Substitution variants of a minibinder against a DUF695 domain-containing protein

The target was a DUF695 domain-containing protein.

Target sequence: MSDADESVSAMETPIAPESGDEEHAVIAHFRLASGGFGEADQRELVYEAEQAMAAAVEAADVGEVDGNEFGGGEAVVYAYGPDADALFKVMESTLRGLPFRPAHVVLRRGDGESRLDL

Starting binder sequence: SEEDRKEFIEELKALAERLIEINPELRKEGEMKLSFEGMPNIKFKYKDGKISVSGIVEEKLDIDKILLKLEFEGKRFVIYRRDGKFYLRWRKLR

Structure prediction before any mutation:
Amino acid sequence: MSDADESVSAMETPIAPESGDEEHAVIAHFRLASGGFGEADQRELVYEAEQAMAAAVEAADVGEVDGNEFGGGEAVVYAYGPDADALFKVMESTLRGLPFRPAHVVLRRGDGESRLDL
Amino acid sequence: SEEDRKEFIEELKALAERLIEINPELRKEGEMKLSFEGMPNIKFKYKDGKISVSGIVEEKLDIDKILLKLEFEGKRFVIYRRDGKFYLRWRKLR
Repeated sequence: MSDADESVSAMETPIAPESGDEEHAVIAHFRLASGGFGEADQRELVYEAEQAMAAAVEAADVGEVDGNEFGGGEAVVYAYGPDADALFKVMESTLRGLPFRPAHVVLRRGDGESRLDL
Repeated sequence: SEEDRKEFIEELKALAERLIEINPELRKEGEMKLSFEGMPNIKFKYKDGKISVSGIVEEKLDIDKILLKLEFEGKRFVIYRRDGKFYLRWRKLR
């Protein structure tokens, strides 16, 4: 079902930020080595990276790392703020440091999205 | 397939372990009060720090649908199915 908002919310997820539709986003996708929700040590690596990025994003005052998703052998990290490029610049080294591949990031800027493979 | 069902059961165990980490009240031994839309015959039991999952899992559960929505300790958790796979997503309540 196509909404009047032409934004590509590719997931049609039931959880959407209440005011995040106009907000920029960095959405990082990783293929885990194990299926399903991954192994505990894989989840812990993602959690540790999230905490590091959350601290860095907050310290730089460029937004917030808020939420994740696991399933289907994938992990996804969500971050939001007024400028997706500024968010990604702060998060990039940590994202590229995670060992899970293939991996990509979706940068959501207002009405447009772009994809960057890691 | 039989492998998909086994993987689904392991995913449900991991989910329940995650929920127990967040809510210690779920660590009470016995049958857990967890109910999932579309999976009424699935039961969770907690004993000796372990979770077991039993019941009938439909092999053709291939719908993009919210199976469970839970708000707990300032977070919203959602389990849904997309393209025949299960996902757990959370975010902070705002």

Every structure described here was predicted, and every binding outcome was inferred from those models without measurement.

The first variant changed L to Y at position 88, in strand 5 of the binder, and computed binding went down. Neither the starting design nor the variant could be placed reliably on the target, so no contact accounted for the decline. The starting design remained the incumbent, the best so far and the basis for the next variant.

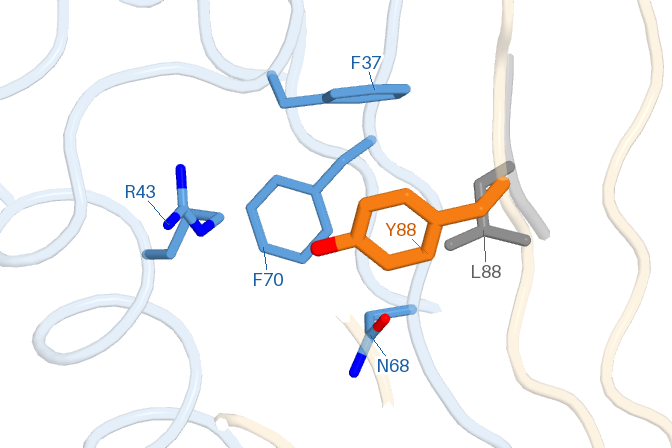
L to Y at position 88, with the old side chain in gray, the new one in orange and target residues F37, R43, N68 and F70 in blue. Dashes in these pictures mark polar contacts in a single prediction; a bond that most other predictions lack is treated as absent in the text.

Computed binding also went down with I to Y at position 66, in strand 3. A branched aliphatic side chain gave way to a larger aromatic one, but the binding mode was uncertain with either residue and the cause stayed open.

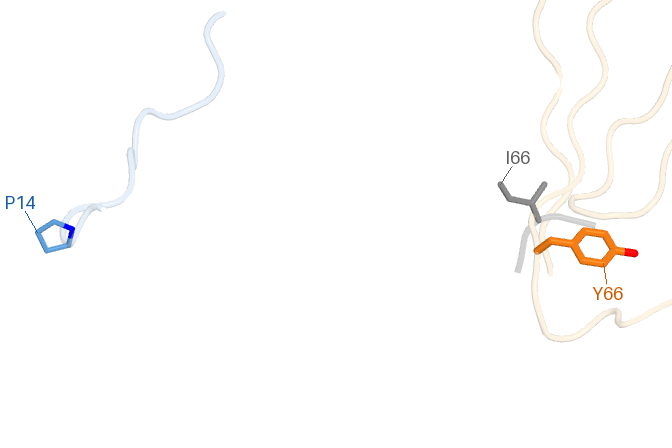
I to Y at position 66, shown with target P14.

Substituting Y to M at position 87, in strand 5, left computed binding about the same. The complex was as poorly defined with flexible methionine as with the aromatic ring, and binder Y87 was retained.

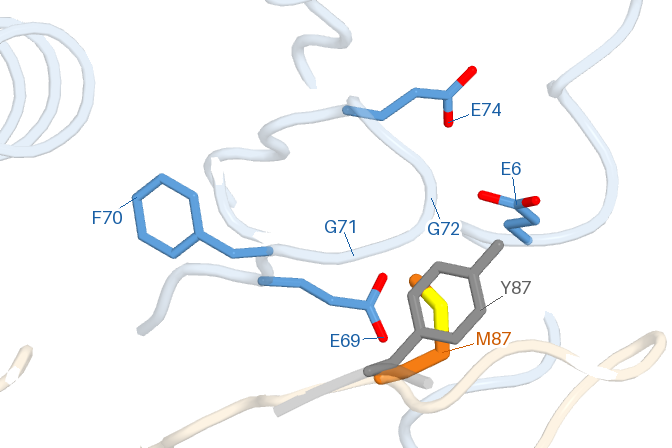
Y to M at position 87, shown with target E6, E69, F70, G71, G72 and E74.

With F to H at position 86, in the same strand, computed binding went down. Histidine is smaller and more polar than phenylalanine, but without a dependable model of either complex the loss could not be traced to the interface.

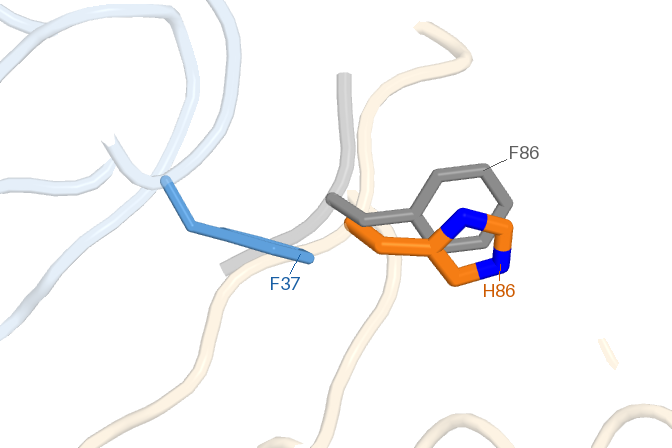
F to H at position 86, shown with target F37.

The next variant, R to K at position 91 in strand 5, made little difference to computed binding. It preserved the positive charge, left the binder's placement unresolved and was not carried forward.

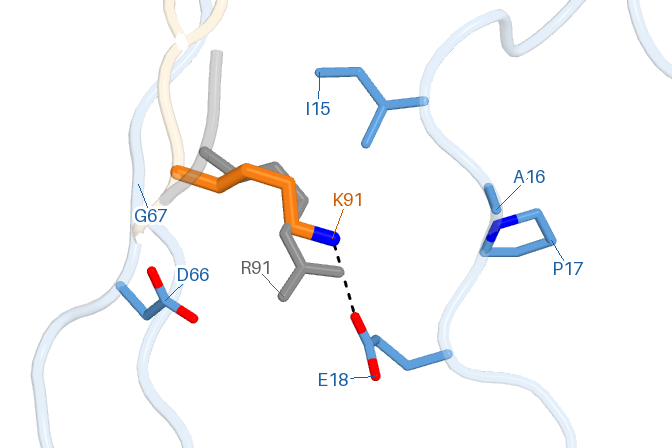
R to K at position 91, shown with target I15, A16, P17, E18, D66 and G67.

A charge reversal in strand 4, R to E at position 82, sent computed binding down. Added negative charge may have been unfavorable against so acidic a target, although neither design docked clearly enough to reveal a particular repulsion.

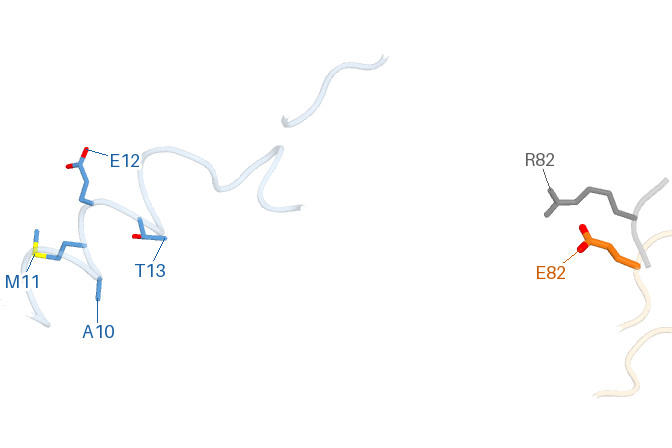
R to E at position 82, shown with target A10, M11, E12 and T13.

In helix 1, the substitution A to F at position 14 brought computed binding up, and this variant became the incumbent. The binder now took a defined position on the target, yet its F14 made no consistent contact there. The larger hydrophobic side chain may have helped indirectly, perhaps by settling the helix within the binder.

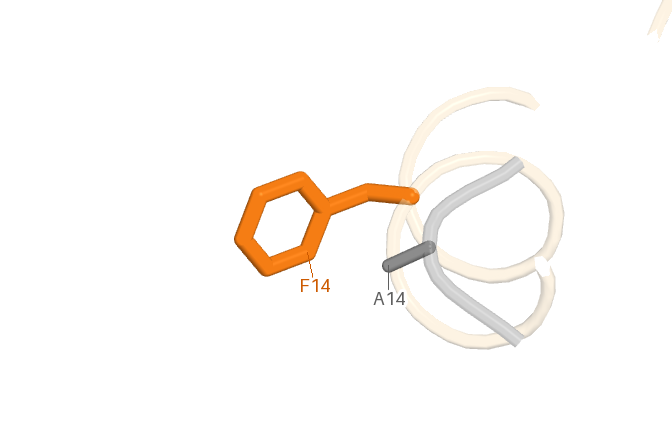
A to F at position 14, with the old binder laid onto the new pose and no target residue near enough to be drawn.

When strand 5 received W to E at position 90, computed binding went up sharply, and the substitution was kept. Binder W90 had rested against target D66, G67 and N68, hydrogen bonding to N68 both between backbones and through a side chain. E90 preserved the bonding and packing with N68 but no longer lay against D66 and G67, and it sat near the like charge of target E50.

The binder also moved on the target. Its L15 left target F37, its E21 lost a salt bridge to target R43, and its R18 drew away from the positive charge of that same arginine. In exchange, binder E11 met target F37, while binder F14 packed against target R43 and binder E17 formed a salt bridge with it. Removing the bulky indole plausibly allowed a better seating of helix 1 that outweighed the acidic neighbor.

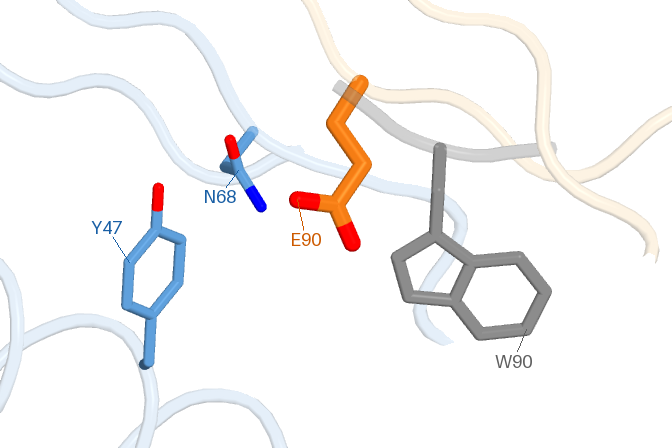
W to E at position 90, with the old binder laid onto the new pose and target Y47 and N68 drawn.

Computed binding held roughly steady after L to S at position 67, in strand 3. The binder shifted, but neither side chain engaged the target consistently, which fitted the tolerance of a small polar residue there. The incumbent was unchanged.

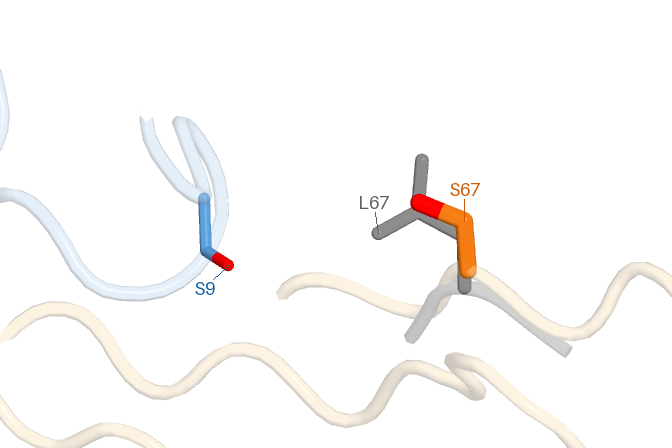
L to S at position 67, shown with target S9.

Changing E to K at position 17, in helix 1, likewise left computed binding about level. Binder E17 had formed a salt bridge with target R43, whereas K17 found no lasting partner in the repositioned complex. That ion pair therefore appeared dispensable, though E17 stayed in the incumbent.

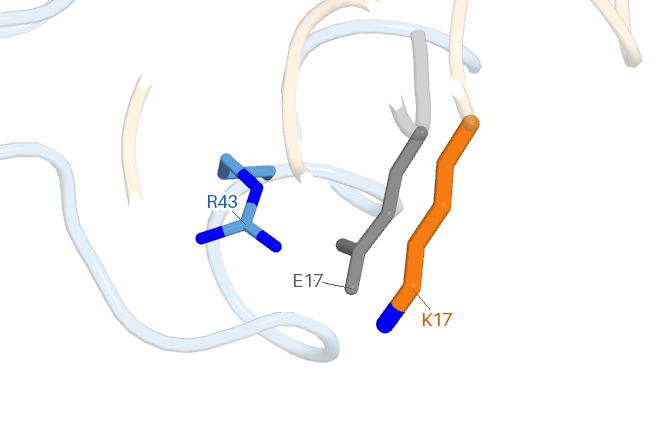
E to K at position 17, shown with target R43.

The substitution F to D at position 14 drove computed binding steeply down. In the incumbent, this helix 1 phenylalanine lay against target F37 and R43, but aspartate kept only the F37 contact. As the binder moved, its R18 came back near target R43, its E21 paired with that arginine, and its L88 reached target F37. Binder E11, R89 and K92 lost their contacts with target F37, E69 and E64, respectively. Since phenylalanine had also outperformed alanine, the position seemed to favor a large nonpolar ring, which can cover both an aromatic neighbor and the aliphatic stem of an arginine.

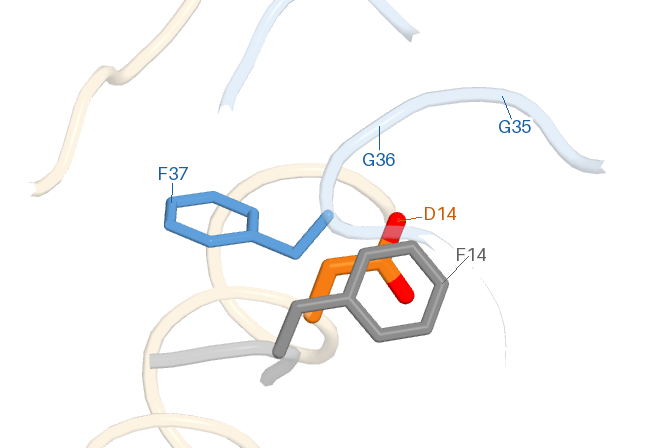
F to D at position 14, with the old binder laid onto the new pose and target G35, G36 and F37 drawn.

For E to Y at position 90, in strand 5, computed binding went down by a wide margin. Binder E90 had packed against and hydrogen bonded to target N68, whereas the tyrosine variant could not be placed with any certainty. Both tryptophan and tyrosine thus fared far worse than glutamate, suggesting that a bulky aromatic residue fitted poorly where the binder and target strands met.

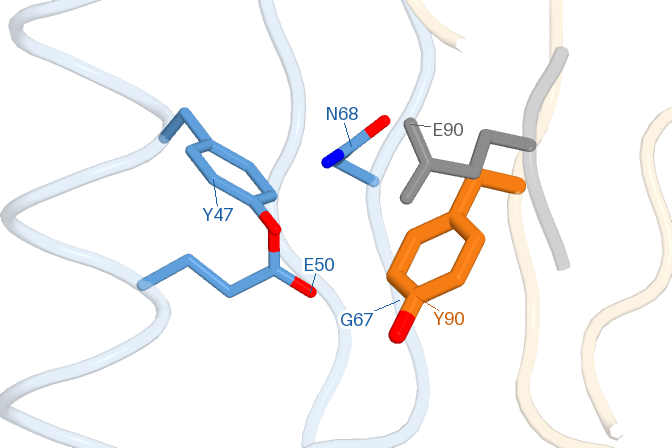
E to Y at position 90, shown with target Y47, E50, G67 and N68.

Another helix 1 variant carried R to F at position 18, and its computed binding went down markedly. Binder R18 had leaned on target Y47, but phenylalanine held no stable contact. In the altered arrangement binder L88 reached target F37, while binder E17 and R89 lost their salt bridges to target R43 and E69, and binder E90 ceased to pack against target N68. A long, flexible cation can lie favorably along a tyrosine ring, which may explain why a rigid hydrophobe was a poor replacement.

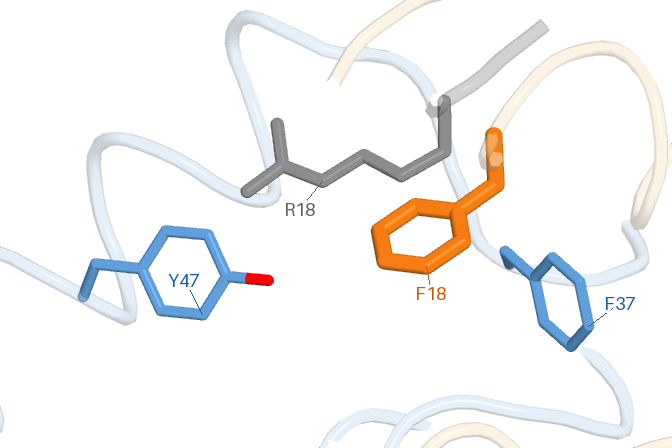
R to F at position 18, with the old binder laid onto the new pose and target F37 and Y47 drawn.

Computed binding went up with K to G at position 65, in strand 3, and this variant took over as the incumbent. Neither lysine nor glycine touched the target persistently, so direct contacts did not explain the gain. The binder did shift, and the greater backbone freedom of glycine may have contributed.

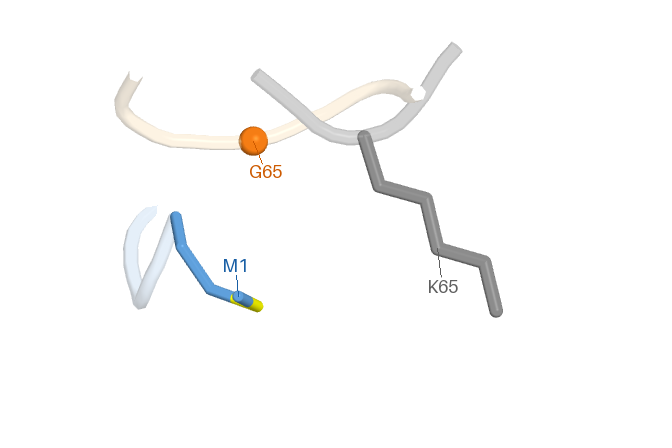
K to G at position 65, shown with target M1.

Truncating Y to A at position 80, in strand 4, had no appreciable effect on computed binding and was not adopted. Binder Y80 had packed against target E69 and hydrogen bonded to it, and alanine did neither. However, binder R82 gained a salt bridge to E69 and binder F86 came against target F37, which may have offset the loss.

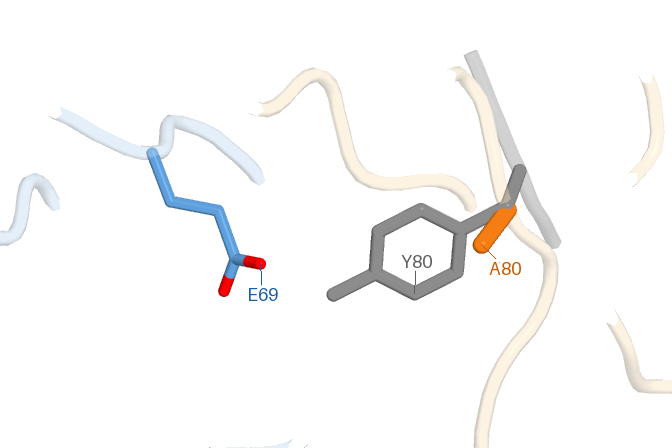
Y to A at position 80, shown with target E69.

After E to A at position 11, in helix 1, computed binding went up, and the substitution was carried forward. Both residues lay against target F37, where a small nonpolar side chain probably suited the ring better than a carboxylate did. The gain came despite a shift that cost binder E90 its side-chain hydrogen bonding with target N68 and binder R94 its salt bridge to target E64.

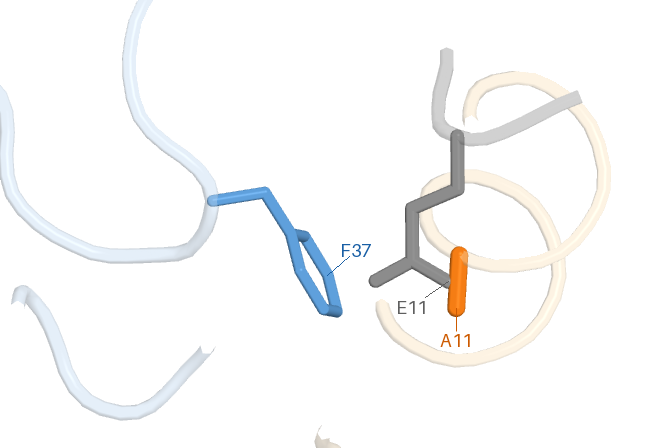
E to A at position 11, shown with target F37.

The best design overall combined A to F at position 14, W to E at position 90, K to G at position 65 and E to A at position 11. Its computed binding was far above that of the starting design, and its interface was predicted with confidence.

Final binder sequence: SEEDRKEFIEALKFLAERLIEINPELRKEGEMKLSFEGMPNIKFKYKDGKISVSGIVEEKLDIDGILLKLEFEGKRFVIYRRDGKFYLRERKLR

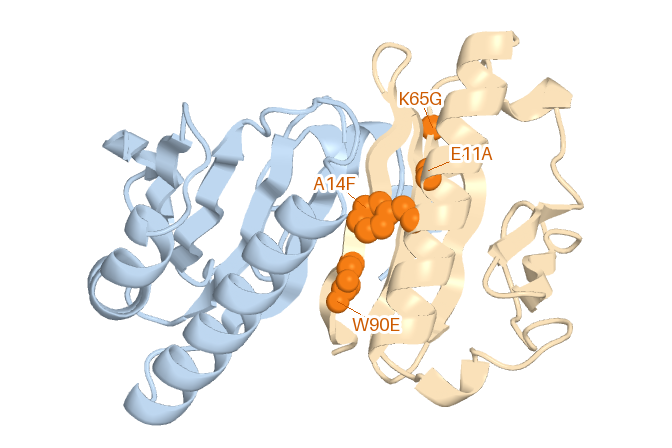
The whole final complex, with the target in pale blue, the binder in pale orange and the side chains that differ from the start as orange spheres.

Taken together, the predictions favored a binder that paired strand 5 with a target strand and laid helix 1 over the neighboring aromatic residues. The backbones of binder L88, E90 and K92 hydrogen bonded to those of target F70, N68 and D66, respectively. Basic side chains matched the acidic surface around this pairing, with binder R89, R91, K92 and R94 forming salt bridges to target E69, D66, E64 and E23, and binder K69 and R76 to target E6. Binder V78 rested on target M11, and binder Y80 and Y87 on target E69. Most of these contacts were not varied in a well-defined complex, so their individual worth remained uncertain.

The clearest predicted preferences were for a large aromatic residue at binder position 14, finally nestled among target F37, R43, Y47 and F70, for arginine at position 18 against target Y47, and for glutamate over an aromatic residue at position 90. Alanine at position 11 beside target F37 also helped, as did glycine at position 65 for less evident reasons, whereas binder E17, L67 and Y80 tolerated the replacements tried. The models most strongly disfavored aspartate at position 14, phenylalanine at position 18, and tryptophan or tyrosine at position 90.